Redesigning an antibody against a bacterial nucleotidyltransferase domain

The target is a bacterial polymerase beta nucleotidyltransferase domain-containing protein: MPFGLPPKIIDAIQAYFKQYPEVECVKVYGSRAMGTEKPGSDIDLAIFSNQDKTILVGKILGELEELSTPYLFDVTDYAKIEHPPLKDHIDRVGKIIYKKK

The starting binder is an antibody Fv with heavy (HC) and light (LC) variable domains: VH: DVQLQESGPSLVKPSQTLSLTCSVTGDSVSSGRWSWIRKFPGNRLEYMGFVLDEGQTGYNPSLKSRISITRDTSKNQYYLDLNSVTTEDTATYYCANGHLKYWGQGTLVTVSA VL: DIVLTQSPATLSVTPGNSVSLSCRASQSVSYKLHWYQQKSHESPRLLIKYVSILESGIPSRFSGSGSGTDFTLSINSVETEDFGMYFCQQRRNGQFTFGGGTKLEIK

A model of the two together, with the target as the first chain:
Amino acid sequence: MPFGLPPKIIDAIQAYFKQYPEVECVKVYGSRAMGTEKPGSDIDLAIFSNQDKTILVGKILGELEELSTPYLFDVTDYAKIEHPPLKDHIDRVGKIIYKKK
Amino acid sequence: DVQLQESGPSLVKPSQTLSLTCSVTGDSVSSGRWSWIRKFPGNRLEYMGFVLDEGQTGYNPSLKSRISITRDTSKNQYYLDLNSVTTEDTATYYCANGHLKYWGQGTLVTVSA
Amino acid sequence: DIVLTQSPATLSVTPGNSVSLSCRASQSVSYKLHWYQQKSHESPRLLIKYVSILESGIPSRFSGSGSGTDFTLSINSVETEDFGMYFCQQRRNGQFTFGGGTKLEIK
Repeated sequence: MPFGLPPKIIDAIQAYFKQYPEVECVKVYGSRAMGTEKPGSDIDLAIFSNQDKTILVGKILGELEELSTPYLFDVTDYAKIEHPPLKDHIDRVGKIIYKKK
Repeated sequence: DVQLQESGPSLVKPSQTLSLTCSVTGDSVSSGRWSWIRKFPGNRLEYMGFVLDEGQTGYNPSLKSRISITRDTSKNQYYLDLNSVTTEDTATYYCANGHLKYWGQGTLVTVSA
Repeated sequence: DIVLTQSPATLSVTPGNSVSLSCRASQSVSYKLHWYQQKSHESPRLLIKYVSILESGIPSRFSGSGSGTDFTLSINSVETEDFGMYFCQQRRNGQFTFGGGTKLEIK
């Protein structure tokens, strides 16, 4: 299973982000990208957007929570990362879960 | 809407196992995350752990050797077992959904000789 | 482990006045910071999720702000039903911890 997630969960995440045209792609990072995840591990998502739109991380987190999944999400706006180790981690291990057509 | 209700003994002797049941209506325990939380005298809240789809669990490290959370999907219930209790385990115990939006009413369990 | 420190421990206020409650995290919790109210003999009630999103049915006099490690719950024009305990809670990495609470009481 990609990211240690059932296909229906991956499909739900992709369908969710499809409604946001400003989102160019979304990458999984952290343990689920590295294959070291545990059942309760967060789904860590980095959002890559076009430059003209503010990504409302709190809104996305609240809406992802409503997908009726057992998983907890962490969402980061990649363009706004000011923490070099996190940015480097995402650059090294990040894997695409959603890409705008 | 989702409703949760705790049940079980209100008094447990030291060294025994504390066993509680959470009965859920308005959602299925076969999917989602289902949690136990306790509130000590003095108003400190402690997250104890959860059970997920397929029965996977995650426990607070401070309780890891003593705690078990299980479920019975046919009864739409999930359970807390806490082994080897002491008076320090006296608390109000709550069940709650995985996002801690819906909580049971809580049940006080006193551990006393 | 992530420790949440709430201050003050007790806040006395006259109804009609506004207050702010502080929650500090020992390390960043991103936006995974939530606020609960608990009145005597009741279960905790979710007020605010993800720092600033008001839960359905919660009065607009409640608001949340902050990011990273420093978070604030604000109550504009406190009403008598607002007295009780307030807890912050974080969910980073599936590790749920609660702050020690702030008791809001009538002055």

The site spans a helix from Val57 to Glu66, a loop carrying Pro70 and Tyr71, a strand from Leu72 to Val75, and another loop carrying Pro39, Gly40 and Asp42. Antibody residues are always marked HC or LC and numbered sequentially along each chain; unmarked residues belong to the target.

Every structure and effect here is computed, with no experiment to confirm it. Each trial is compared with the baseline, the best design up to that point.

HC Gly32 grazes Pro70, and HC Arg33 rests on Leu72. What do HC G32L and HC R33I do to the complex? They are predicted to weaken it greatly. No reliable pose emerges, so the contacts cannot tell us why.

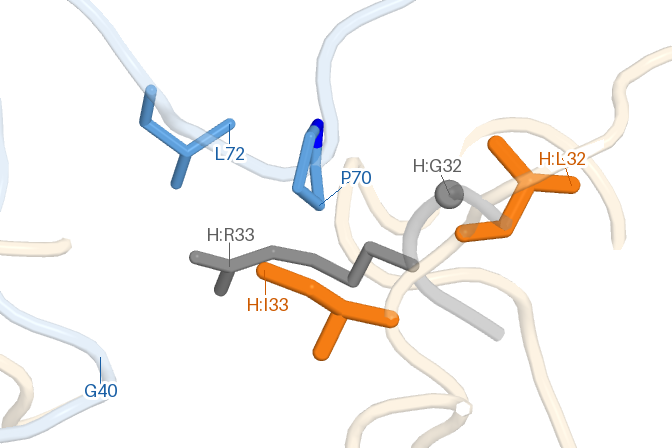
HC R33I and HC G32L near Gly40, Pro70 and Leu72, with old side chains gray, new ones orange and target residues blue. Dashes in these pictures mark polar contacts in a single prediction; a bond that most other predictions lack is treated as absent in the text.

HC His99 lies against Glu65, while LC Tyr50 covers Leu61 and Gly62 and hydrogen-bonds to Glu65. Do HC H99L and LC Y50M make a weaker binder? Yes, by prediction, and the pose is uncertain. Neither new side chain offers Glu65 a hydrogen bond, which may matter.

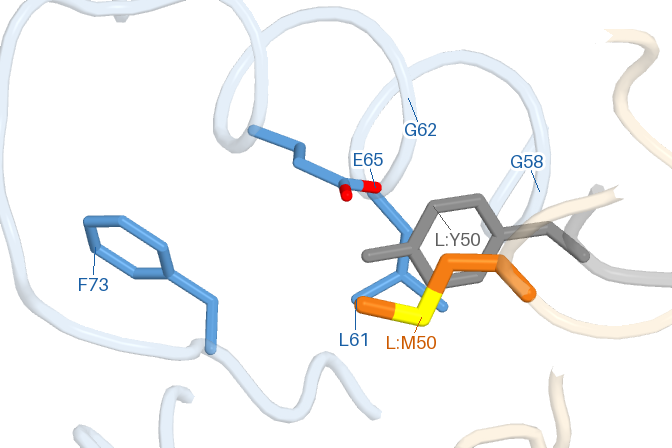
LC Y50M with Gly58, Leu61, Gly62, Glu65 and Phe73.

LC Lys32 forms a salt bridge with Asp42 and a hydrogen bond to the Phe73 backbone. Should LC K32N, together with HC H99R beside Glu65, go into affinity maturation? Yes, the pair is predicted to boost binding and becomes the baseline. HC Arg99 keeps the Glu65 contact, reaches Leu72 and hydrogen-bonds to the backbones of Thr69 and Tyr71. LC Asn32 only brushes the strand, so the arginine's reach is the likelier benefit, though neither replacement is tested alone.

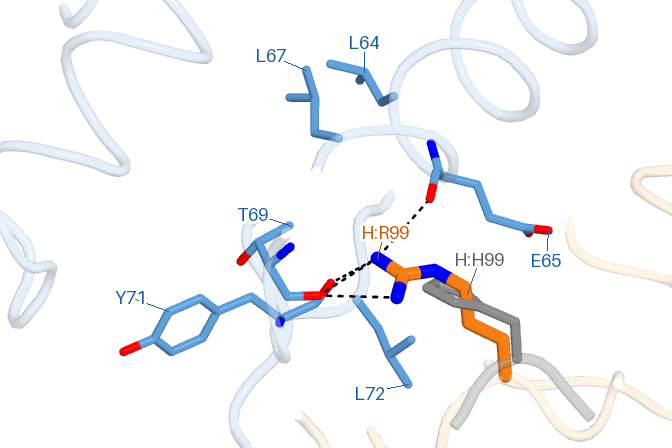
HC H99R with Glu65, Thr69, Tyr71 and Leu72.

Alongside those two residues, LC Asn93 makes a backbone hydrogen bond to Asp42. How is binding affected by HC R99F, LC N32K and LC N93G? Very negatively, in the model. LC Lys32 recovers its salt bridge, but LC Gly93 slips from Asp42 and LC Tyr50 loses its bond to Glu65. HC Phe99 still meets Glu65 and Leu72, yet its ring cannot hydrogen-bond to the loop. These polar losses probably add up.

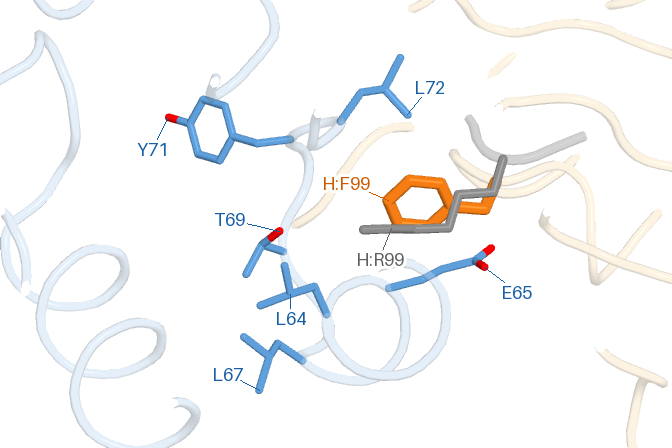
HC R99F with Glu65, Thr69, Tyr71 and Leu72.

LC Asn32 makes only glancing contact with Phe73 and Asp74. Is LC N32L cause for worry? No, it is expected to enhance binding greatly, and it joins the baseline. The leucine settles against Leu61 and Asp74, while new hydrogen bonds link LC Ser30 to Asp74 and HC Arg33 to the Gly40 backbone. Despite the acids nearby, this spot seems to suit a nonpolar side chain that reaches Leu61.

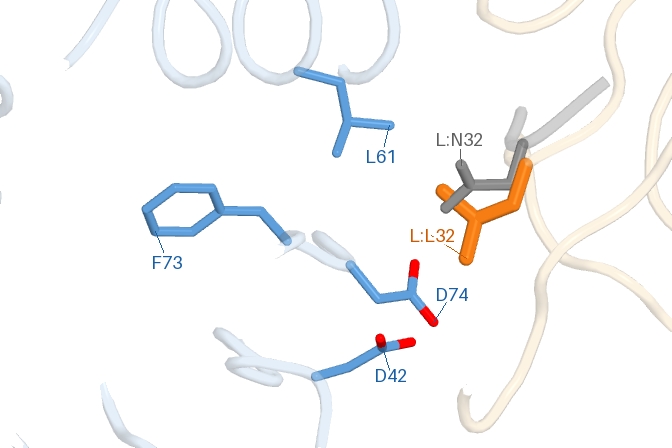
LC N32L with Asp42, Leu61, Phe73 and Asp74.

With LC Leu32 on Leu61 and HC Gly98 skimming Leu72, are HC G98E and LC L32R a good idea or a bad one? A bad one: predicted affinity drops sharply. LC Arg32 pairs with both Asp42 and Asp74 but leaves Leu61, and HC Glu98 makes little contact. LC Arg92 loses its own bridge to Asp74, and HC Arg33 and LC Arg91 lose bonds to the target backbone. The new salt bridges may simply come at the expense of better interactions.

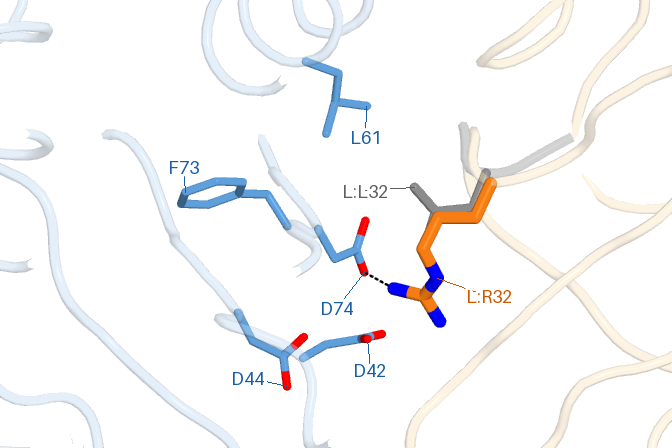
LC L32R with Asp42, Asp44, Leu61, Phe73 and Asp74.

In the baseline, LC Arg92 pairs with Asp74 and LC Gly94 sits lightly by Asp42. What do LC R92M and LC G94M do to the strength of the complex? They lower it, as modelled. LC Met94 finds Lys38, Gly40 and Ser41, but LC Met92 hardly meets Asp74. The extra packing apparently does not repay the lost charge pair.

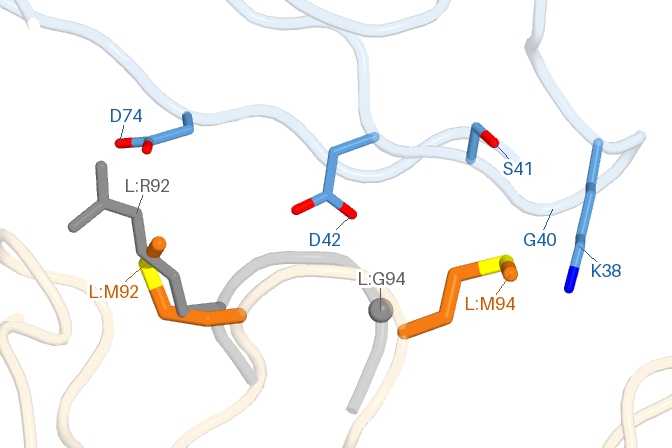
LC G94M and LC R92M with Lys38, Gly40, Ser41, Asp42 and Asp74.

HC Arg33 now hydrogen-bonds to the backbones of Gly40 and Pro70, HC Arg99 bonds to that of Glu65, and LC Arg92 holds Asp74. Do HC R33M, HC R99Y and LC R92S weaken the binder? Yes, severely, according to the prediction, which finds no dependable pose. Removing three arginines from an acidic site is plausibly costly, but their shares cannot be separated.

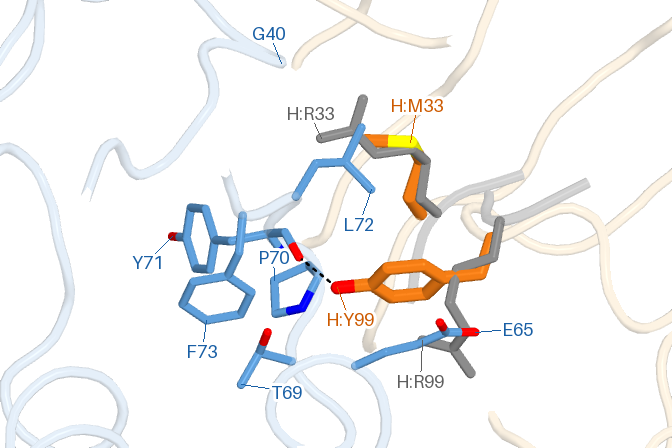
HC R99Y and HC R33M with Gly40, Glu65, Pro70, Tyr71 and Leu72.

LC Leu32 touches Leu61 and Asp74, LC Tyr50 bonds to Glu65, and LC Phe96 leans on Leu72. Do LC L32I, LC Y50F and LC F96M belong in affinity maturation? No, they are predicted to undermine binding. LC Ile32 misses Leu61, LC Phe50 stays on the helix but lacks the hydroxyl for Glu65, and LC Met96 scarcely reaches Leu72. Each conservative replacement gives up something that may count.

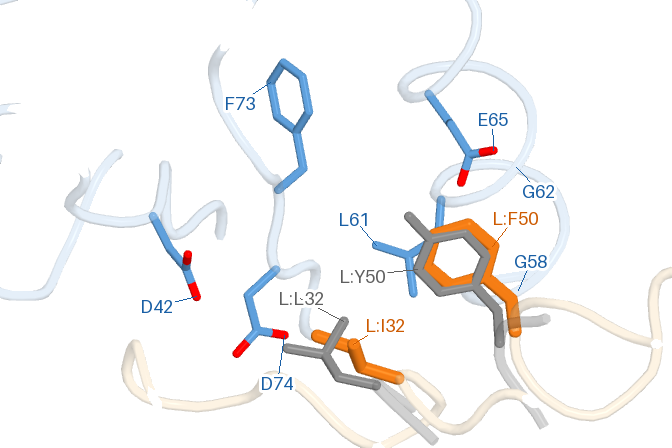
LC Y50F and LC L32I with Leu61, Gly62, Glu65 and Asp74.

HC Arg33 ties the two loops together, and LC Tyr31 rests on Val57. How does binding respond to HC R33T and LC Y31N? It is predicted to suffer badly, with no trustworthy pose. Threonine is probably too short to bridge Gly40 and Pro70, although losing the tyrosine ring could also contribute.

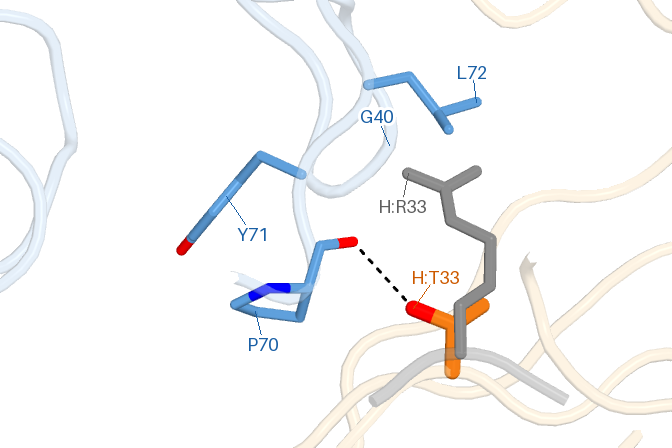
HC R33T with Gly40, Pro70, Tyr71 and Leu72.

HC Asp53 only grazes Pro70, and LC Ser30 hydrogen-bonds to Asp74. Should HC D53Y and LC S30F concern us? Yes, binding is predicted to worsen greatly. HC Tyr53 gains contact with Pro70 and a bond to Tyr71, and LC Phe30 reaches Leu86. However, Asp74 loses both the serine and its bridge to LC Arg92, which likely outweighs the gains.

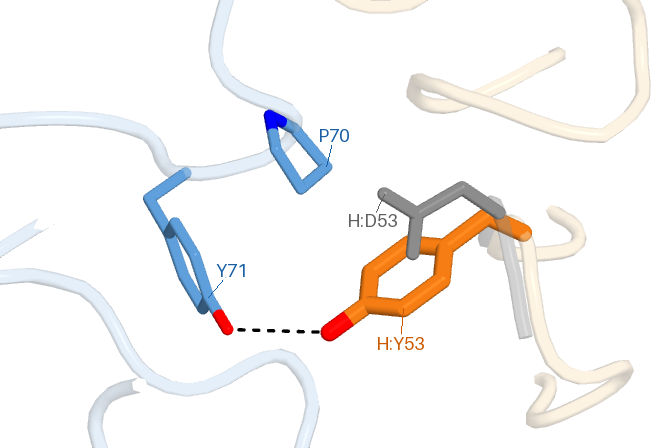
HC D53Y with Pro70 and Tyr71.

HC Leu52 touches Pro39, HC Asp53 skims Pro70, and HC Arg99 engages Glu65. Are HC L52F, HC D53P and HC R99Y a good idea or a bad one? A good one: predicted affinity rises, and all three enter the baseline. HC Phe52 spans Pro39, Gly40, Pro70 and Tyr71, while HC Pro53 nestles against Pro70. HC Tyr99 lies on Glu65 and Leu72 and hydrogen-bonds to the Tyr71 backbone, which phenylalanine could not do. Broader coverage of the loops plausibly explains the shared gain, and suggests that HC R99Y was not the main problem in its earlier combination.

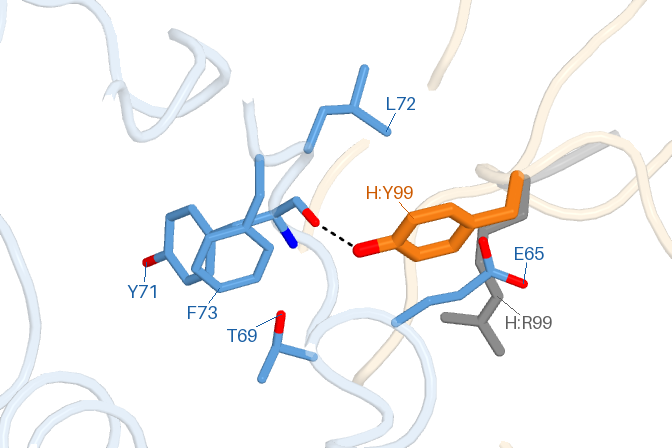
HC R99Y with Glu65, Thr69, Tyr71, Leu72 and Phe73.

HC Arg33 keeps its two bonds to the target backbone and lies against Pro70 and Leu72. What does HC R33Y alone do to the complex? It weakens it greatly, in the model. The tyrosine preserves the packing but makes neither hydrogen bond. Arginine's long reach and multiple donors therefore seem essential, consistent with the earlier losses involving this position.

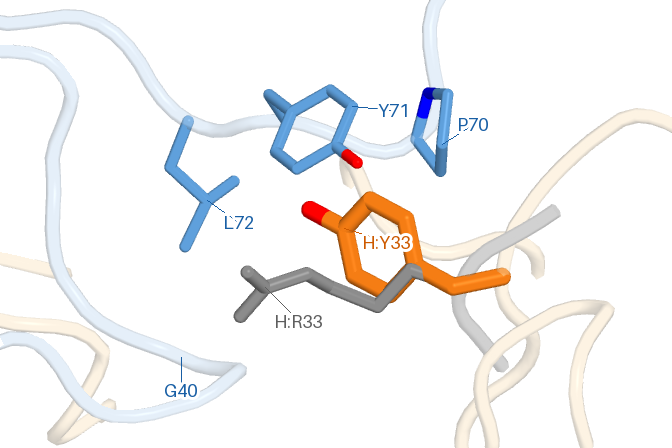
HC R33Y with Gly40, Pro70, Tyr71 and Leu72.

HC Arg33 and HC Phe52 both span the loops, while LC Ile53 touches Gly58. Do HC R33M, HC F52D and LC I53T make a weaker binder? Yes, a much weaker one by prediction. HC Met33 retains only Leu72, and HC Asp52 and LC Thr53 barely reach Pro39 and Gly58, respectively. Losing the hold on both loops is the likely main cost.

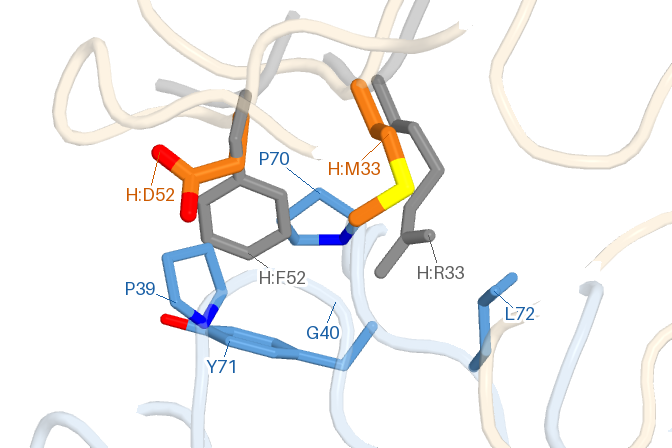
HC R33M and HC F52D with Pro39, Gly40, Pro70, Tyr71 and Leu72.

HC Gly58 has no consistent target contact, unlike HC Phe52 on the loops and LC Ile53 on the helix. Should HC F52H, HC G58Y and LC I53T go into affinity maturation? No, they are expected to undermine binding heavily. HC His52 keeps only Pro70, HC Tyr58 finds no steady partner, and LC Thr53 draws away from Gly58. The smaller, more polar ring at HC 52 probably covers the loops poorly, though it is not tested alone.

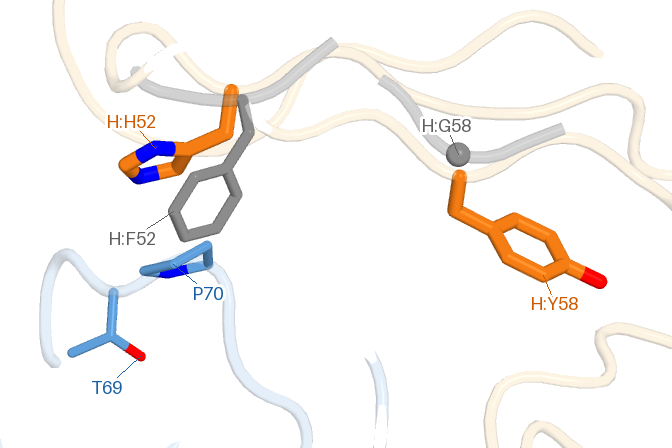
HC F52H and HC G58Y near Thr69 and Pro70, with the old binder overlaid on the new pose.

The best design overall carries HC L52F, HC D53P, HC H99Y and LC K32L: VH: DVQLQESGPSLVKPSQTLSLTCSVTGDSVSSGRWSWIRKFPGNRLEYMGFVFPEGQTGYNPSLKSRISITRDTSKNQYYLDLNSVTTEDTATYYCANGYLKYWGQGTLVTVSA VL: DIVLTQSPATLSVTPGNSVSLSCRASQSVSYLLHWYQQKSHESPRLLIKYVSILESGIPSRFSGSGSGTDFTLSINSVETEDFGMYFCQQRRNGQFTFGGGTKLEIK

Its interface is modelled with confidence, and it is predicted to bind far better than the starting antibody.

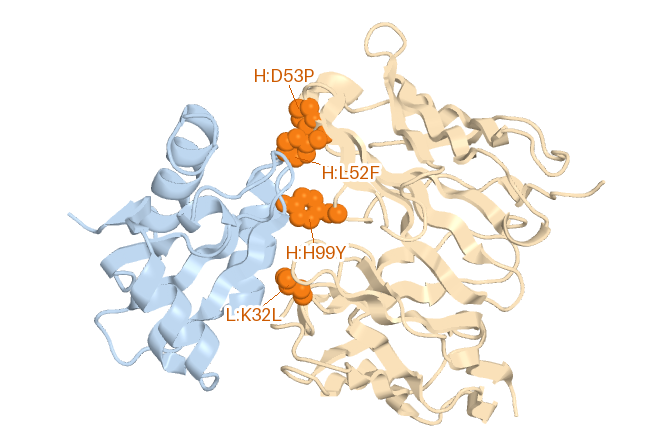
The final complex, with the target pale blue, the binder pale orange and the changed side chains as orange spheres.

The predictions most clearly favor arginine at HC 33, bonding to the backbones of Gly40 and Pro70, and leucine at LC 32, reaching Leu61. Evidence from combined replacements supports a broad nonpolar ring at HC 52 over the loops, proline at HC 53, and a long side chain at HC 99 that covers Leu72 and hydrogen-bonds to the target backbone. It also favors keeping LC Tyr50 for Glu65, LC Phe96 for Leu72, and LC Ser30 and LC Arg92 for Asp74.

The changes to avoid, on these predictions, are replacing HC Arg33, putting a small polar residue at HC 52, and stripping Asp74 of its partners. Extra bulk or salt bridges seem unhelpful when they displace these interactions.